# Side-chain changes in a nanobody directed at a phage head-tail connector

The target is a phage gp6-like head-tail connector protein from Lactobacillales, possibly a single domain of it.

Target sequence: MVPITAEITKEYKELYVKESGLGVESDEVFKNNLTNAYQYVIEHSDDFDITKDRTGKMLVFDRARYVRANASELFYQNFLPDLNSFGFKLAMERDTSAS

Starting nanobody (VHH) sequence: QVQLQESGGGLVQPGGSLRLSCAASGLTETPNVMSWYRQAPGKERELVATTLSPGPSAQYADSVKGRFTISRDNAKNTVSLQMNSLKPEDTAVYYCNLVFINPYYTEYYWGQGTQVTVSS

Predicted complex (target, then binder):
Amino acid sequence: MVPITAEITKEYKELYVKESGLGVESDEVFKNNLTNAYQYVIEHSDDFDITKDRTGKMLVFDRARYVRANASELFYQNFLPDLNSFGFKLAMERDTSAS
Amino acid sequence: QVQLQESGGGLVQPGGSLRLSCAASGLTETPNVMSWYRQAPGKERELVATTLSPGPSAQYADSVKGRFTISRDNAKNTVSLQMNSLKPEDTAVYYCNLVFINPYYTEYYWGQGTQVTVSS
């Protein structure tokens, strides 16, 4: 399991946390949210290096932002095919690399 | 452009009731999530109740379940919180929150808050 870095946390916040003048959670809360989202994604696809696989990273970001919005039911509806396709891609990559 | 107007706060005795209302203007589409949060002095803001569209789900903090009811009227872009059996622990500023979320973006909108005070 690859830990969520401060750089990844900052990138996530720049993309999706634009609430000006409101109480914004600490970096530790965002890092924990992203860690939980990473665990969700690997449970529904396969393990991957979040620092190298942009598709996986963006799925983690999508999970985290949907959970933060109290919309996790919509994440499942909107991203289940993407999670399945990602898991299949990762499995194929492992099979071809095990020659 | 999106503006939220909260109302219904005030001072009430324990066991009493209040109904909070949040009217949204400037919307071009129905928000996916409408929620009420609260923040007591010295504490972090916490989710009280949330409702999701599409789908008729509502979720409540354990501390208010059975006493509070969230409802919304998408035609009027209004979300309400019926608060019954109020306790001193419910004293806080209550905030209305709207979220627009899809695969491409997330946008949050917050009201300025309305004070609820429960004391004898």

The site is largely helical, taking in target residues R65 to L74 and a second stretch from E19 to L22. The nanobody meets it with both loop (CDR) and framework residues. Numbering is sequential along each chain and follows no antibody scheme.

All structures and binding effects described here are computed, and none has been tested by experiment. Each mutant is built on, and compared with, the working design, meaning the best one so far. Changes are always in the nanobody, and target residues are identified as such.

## G55S

G55 lies in CDR2 and has no steady contact with the target. With serine here, predicted binding is unchanged, and the starting design stays. S55 also finds no partner, and small contact shifts elsewhere have no net effect.

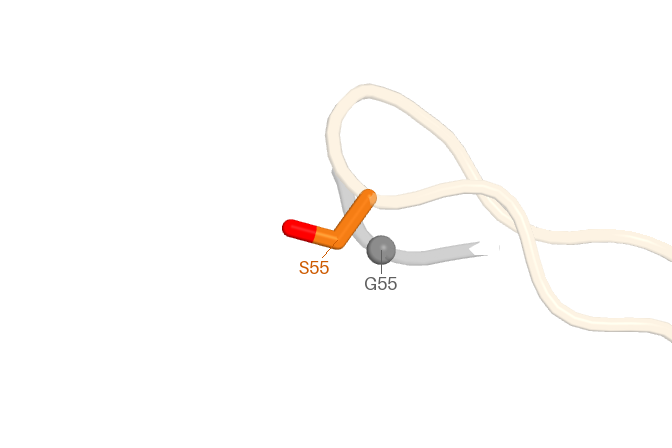
G55S, with no target residue near enough to draw; close-ups show old side chains in gray, new ones in orange and target residues in blue. Throughout, dashed lines are the polar contacts of just the one model drawn; only those that persist from model to model count as bonds in the text.

## P103F + Y108W

In CDR3, P103 makes a backbone hydrogen bond to target R65, and Y108 packs against target E19, R68 and A69. The mutant is superior by the score and becomes the working design. F103 keeps the bond and reaches target N78 and F79, while W108 retains the tyrosine's partners. The larger rings probably bury more surface, though either change could be responsible.

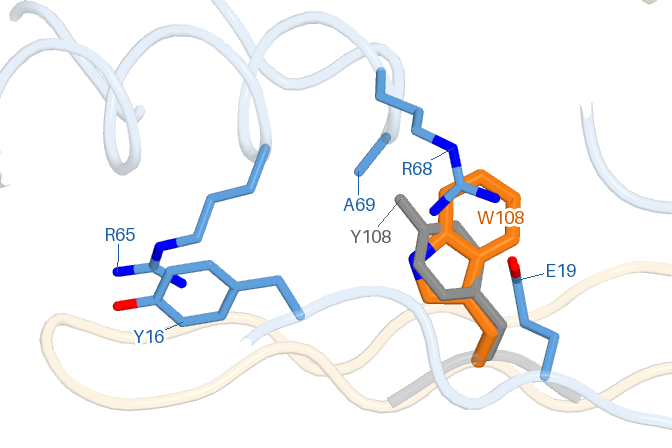
Y108W beside target Y16, E19, R65, R68 and A69.

## S35K + I101P

S35 in CDR1 only grazes target N70, whereas I101 in CDR3 rests against target Y66. The pair is predicted to destabilize the complex severely and is discarded. No reliable binding pose emerges. A long, charged lysine may not fit near target N70, and proline may distort CDR3.

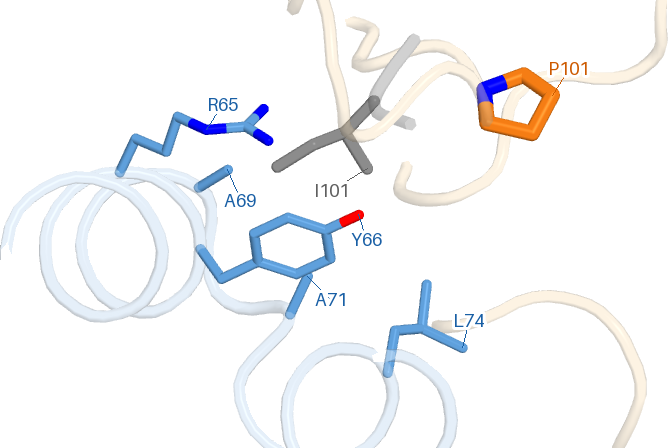
I101P laid onto the working design's pose, with target R65, Y66, A69, A71 and L74.

## I101R + F103E

These changes replace the isoleucine against target Y66 and the phenylalanine against target N78 and F79. Predicted binding is greatly reduced, so neither is kept. The model cannot place the nanobody with confidence, plausibly because charged groups are costly to bury where hydrocarbon side chains sat.

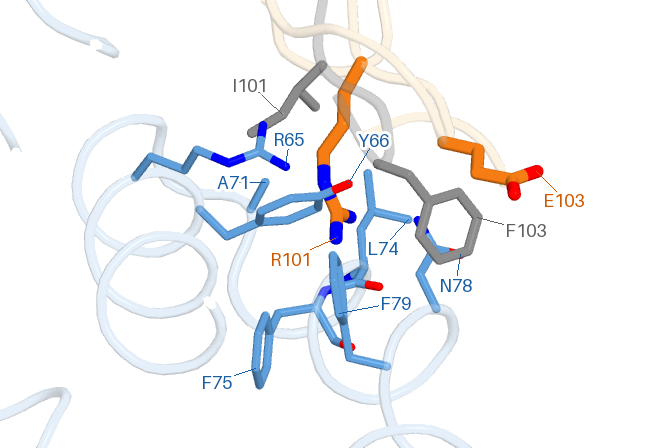
I101R + F103E laid onto the working design's pose, near target R65, Y66, L74, N78 and F79.

## V33N + Y105T

V33 in CDR1 lightly brushes target A69, N70 and A71, and Y105 in CDR3 bonds to target R65 through its backbone. This mutant is inferior by the score and is set aside. T105 preserves that bond, and N33 adds one to the backbone of target A69. The new bond may not repay the cost of stripping water from an amide, but the lost tyrosine ring could also matter.

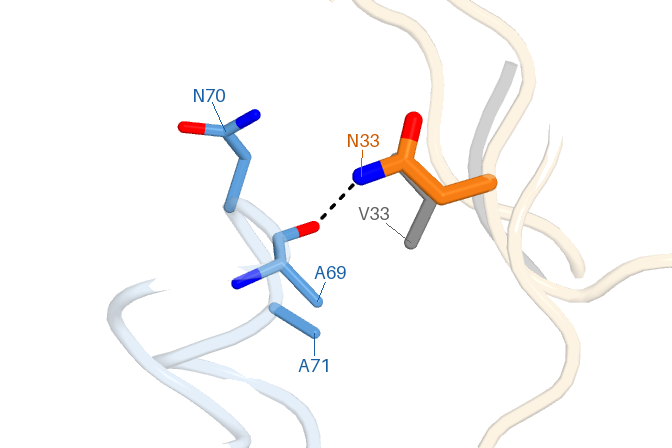
V33N next to target A69, N70 and A71.

## L52A + I101G

L52 in CDR2 lies against target E73 and L74, and I101 against target Y66. Shortening both is predicted to destabilize the complex greatly, and the working design stands. No dependable pose is found. Two hydrophobic contacts are presumably lost at once, and glycine may also loosen CDR3.

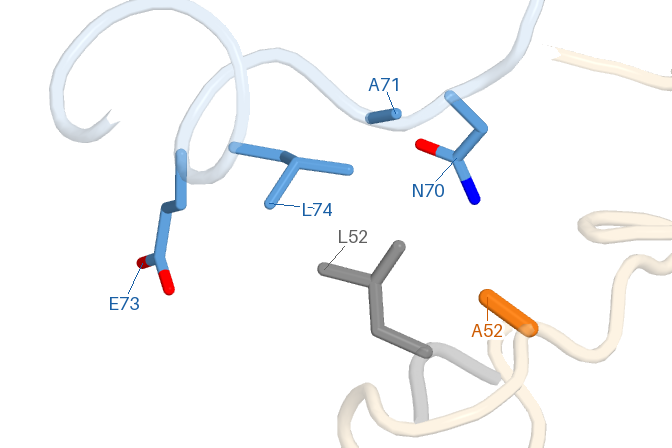
L52A with target N70, A71, E73 and L74.

## I101P

Here proline alone replaces the isoleucine that contacts target Y66. Predicted binding is reduced, and I101 stays. P101 still packs on target Y66 and gains a backbone hydrogen bond to it, while contact with target N70 passes from nanobody L47 to V33. Isoleucine probably fills the space better or strains the loop less. The loss is milder than with S35K + I101P, suggesting that the lysine added harm of its own.

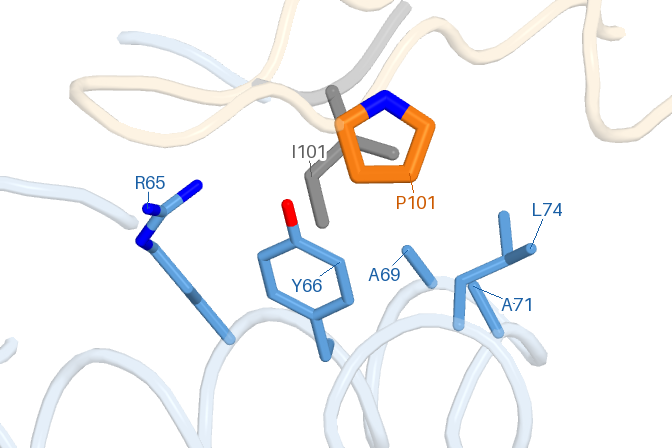
I101P among target R65, Y66, A69, A71 and L74.

## N32I

N32 in CDR1 makes only glancing contact with target L74. Isoleucine leaves predicted binding essentially unchanged and is not adopted. It comes no closer to the leucine, so its hydrophobic surface apparently goes unused.

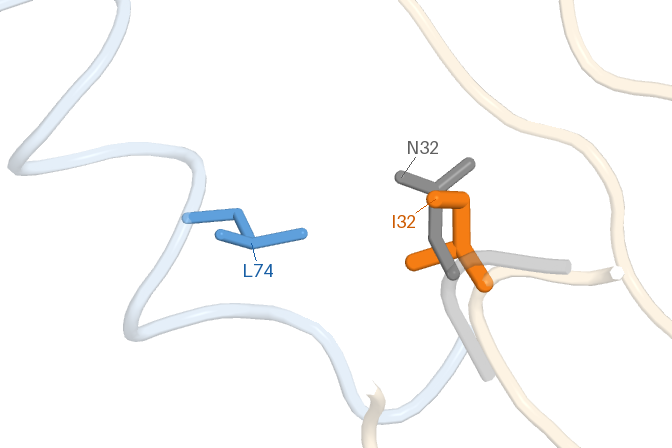
N32I near target L74.

## I101D + W108Q

I101 covers target Y66, and W108 spans target E19, R68 and A69. The mutant is far inferior by the score and is dropped. It yields no trustworthy pose. Making both side chains polar probably removes much of the nonpolar surface that seats CDR3, although their separate effects are unknown.

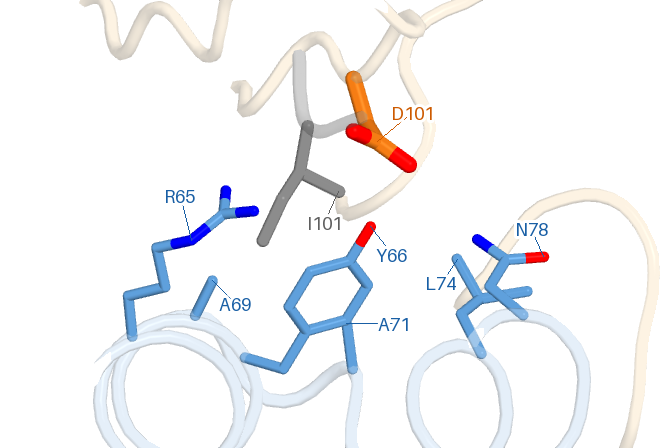
I101D laid onto the working design's pose, with target R65, Y66, A69, A71, L74 and N78.

## P54I + Y104Q

P54 in CDR2 has no lasting target contact, and Y104 in CDR3 just skims target Y16 and R65. Together the changes are predicted to stabilize the complex, and both enter the working design. Neither new residue gains a contact. Instead, nanobody V33 settles against target N70 and A71, while W108 loses its contact with target E19. The benefit may be indirect, through loop shape, but the contacts do not establish its cause.

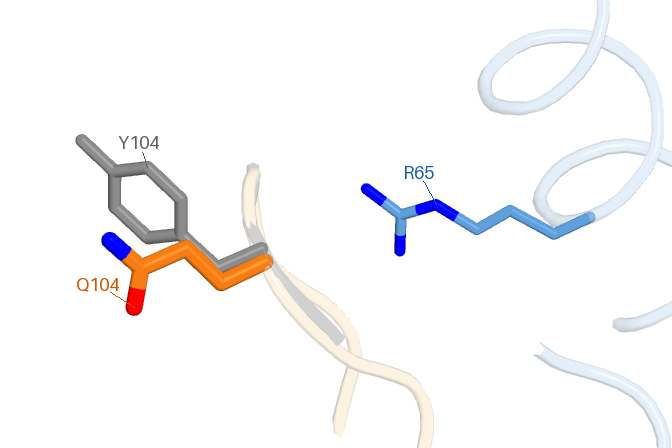
Y104Q beside target R65.

## S57D

S57 in CDR2 sits at the fringe of target E73. The aspartate mutant is level with the working design by the score, so serine remains. D57 has no steady contact, and probably avoids repulsion from the glutamate by facing solvent.

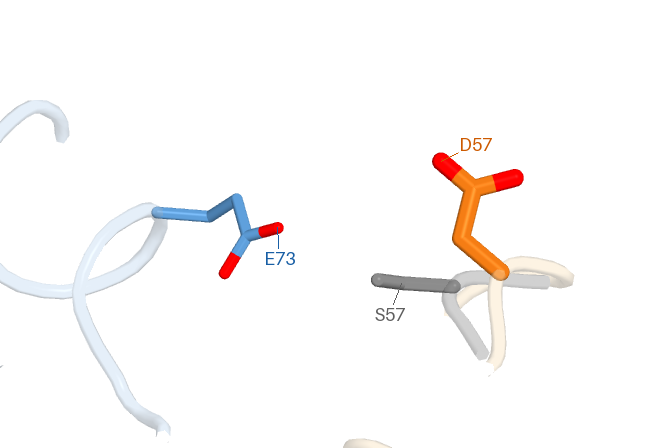
S57D and target E73.

## F103S

F103 bonds to target R65 through its backbone and lays its ring on target N78 and F79. With serine, predicted binding is about the same, and phenylalanine is retained. The ring contacts vanish while the bond survives. The ring therefore seems dispensable, which points to Y108W as the likelier source of the earlier gain without proving it.

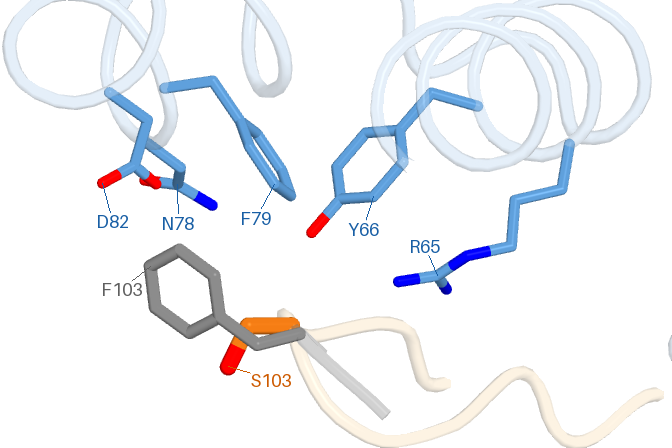
F103S with target R65, Y66, N78, F79 and D82.

## N102A + T106D

In CDR3, the backbone of N102 bonds to target R65 and Y66, and T106 hydrogen-bonds to target R65. Predicted binding is sharply reduced, and the pair is rejected. A102 keeps the backbone bonds, but D106 only grazes target Y16 and R65, and nanobody V33 leaves target N70. Aspartate may be poorly compensated here despite the nearby arginine, or the asparagine side chain may have supported the loop.

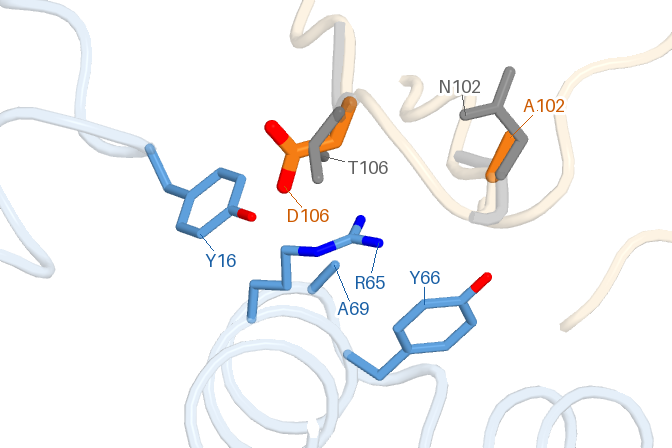
N102A + T106D near target Y16, R65, Y66 and A69.

## Y105R

Y105 engages target R65 through its main chain. Arginine is predicted to leave the stability of the complex unchanged and is not carried forward. The bond persists, as it does with threonine, so the side chain seems to matter little. This makes V33N the more probable liability in V33N + Y105T.

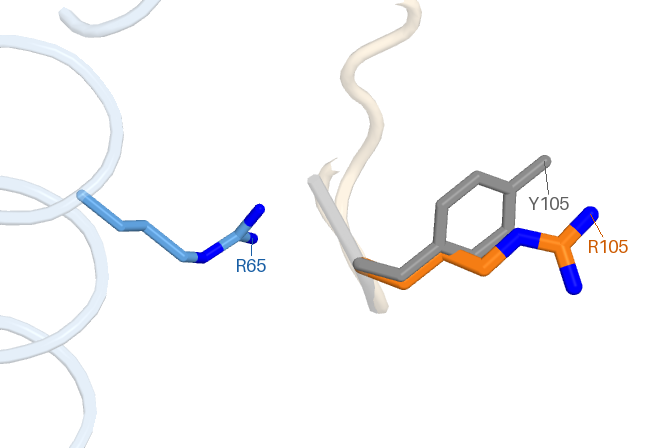
Y105R beside target R65.

## V99A

V99 in CDR3 packs against target A69. The alanine mutant is far inferior by the score, and valine stays. A99 hardly reaches its partner. Losing two methyl groups may leave a cavity or weaken the support beneath CDR3, since so small a contact does not by itself explain so large an effect.

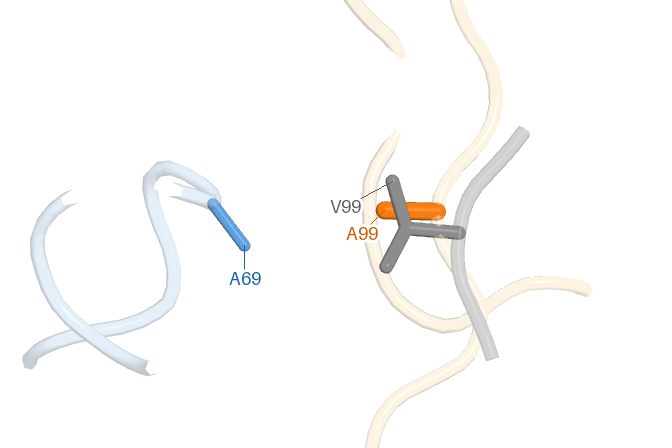
V99A facing target A69.

## T106I

T106 offers its hydroxyl group to target R65 in a hydrogen bond. With isoleucine, predicted binding is improved, and this mutant becomes the working design. I106 gives up the bond and packs against target R65 and Y66. The loop's backbone bonds also rearrange: N102 releases both residues, F103 switches to target Y66, and Q104 takes up target R65. Nanobody N32 now rests on target L74. Nonpolar contact with the arginine's long stem and the tyrosine ring appears to be worth more than the original bond.

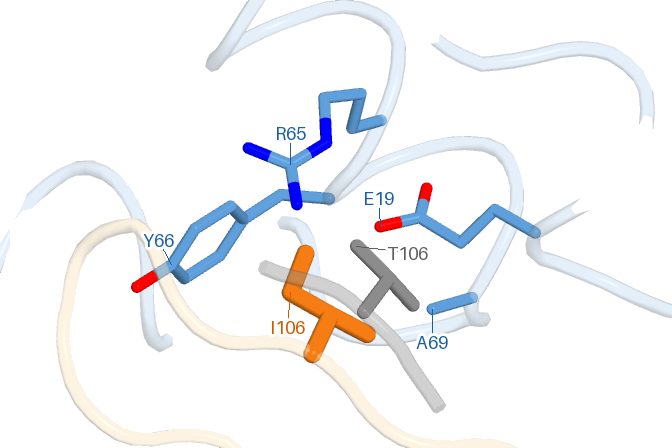
T106I with target E19, R65, Y66 and A69.

## T50D + W108T

T50 in CDR2 contacts target N70, and W108 by now covers target E19, S20, L22, R68 and A69. The changes are predicted to destabilize the complex strongly and are not kept. No convincing pose remains. Threonine is probably too small to replace the indole ring, and aspartate may bury an unpaired charge.

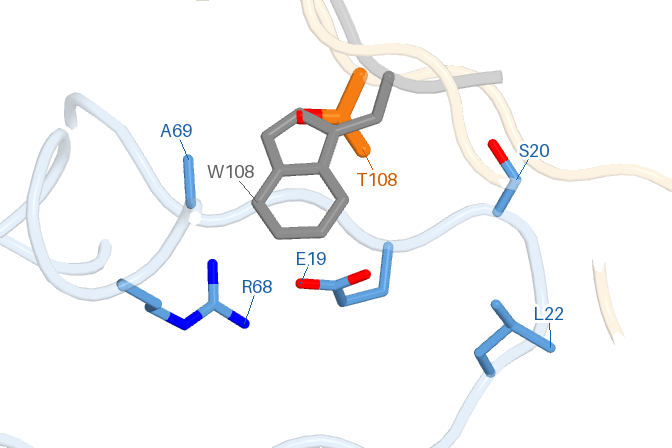
W108T with target E19, S20, L22, R68 and A69.

## I101Q + I106D

Both isoleucines lie against target Y66, and I106 also meets target R65. Predicted binding is much reduced, leaving the working design in place. Q101 still touches target Y66, and D106 forms a salt bridge with target R65, but the pose shifts. Among other rearrangements, nanobody N32, V33 and Y37 lose contact with target L74, A71 and L22, respectively. The ion pair apparently cannot make up for the lost hydrophobic packing.

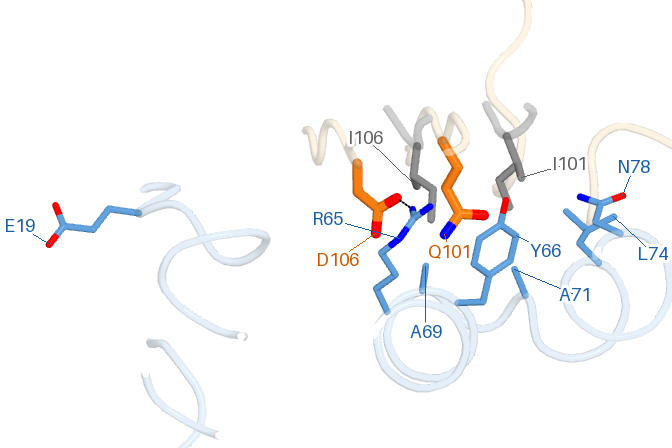
I101Q + I106D among target E19, R65, Y66, A69, A71, L74 and N78.

## The resulting design and what the target favors

The best design carries P54I + P103F + Y104Q + T106I + Y108W. It is far superior to the start by the score, and its interface is predicted with confidence.

Final sequence: QVQLQESGGGLVQPGGSLRLSCAASGLTETPNVMSWYRQAPGKERELVATTLSIGPSAQYADSVKGRFTISRDNAKNTVSLQMNSLKPEDTAVYYCNLVFINFQYIEWYWGQGTQVTVSS

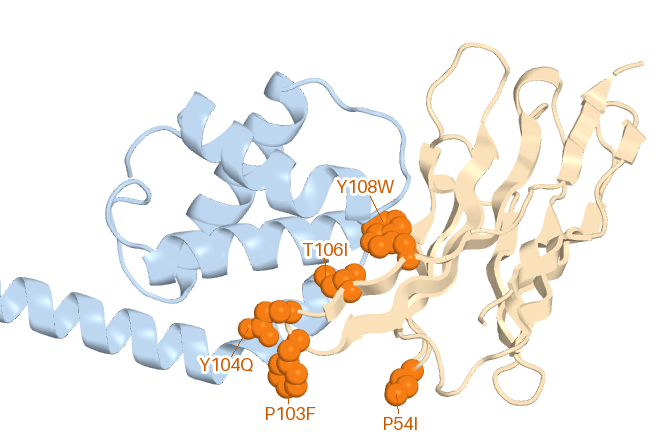
The whole final complex, with the target in pale blue, the nanobody in pale orange and the changed side chains as orange spheres.

The predictions favor a largely hydrophobic CDR3 face against target R65, Y66 and A69. This means branched aliphatic side chains at nanobody positions 99, 101 and 106, with valine at 99 and isoleucine at the other two. They also favor a large aromatic residue at 108, bridging target E19 to L22 with R68 and A69, although that position was only changed alongside others. Nanobody positions 103 and 104 supply backbone bonds to target Y66 and R65.

Around this core, nanobody V33, Y37, L47 and T50 surround target N70, with Y37 forming a hydrogen bond. Framework Y37 and W110 pack against target L22, and W110 bonds to the backbone of target S20. These framework contacts were never varied directly. Nanobody positions 32, 55, 57, 103 and 105 each tolerate the single replacement tried.

The predictions argue against shrinking the core side chains, placing proline at 101, or adding charge within the packed surface. Every mutant that replaces I101 loses predicted binding, as do both with aspartate at 106. In these models, a new hydrogen bond or salt bridge is no substitute for close nonpolar packing.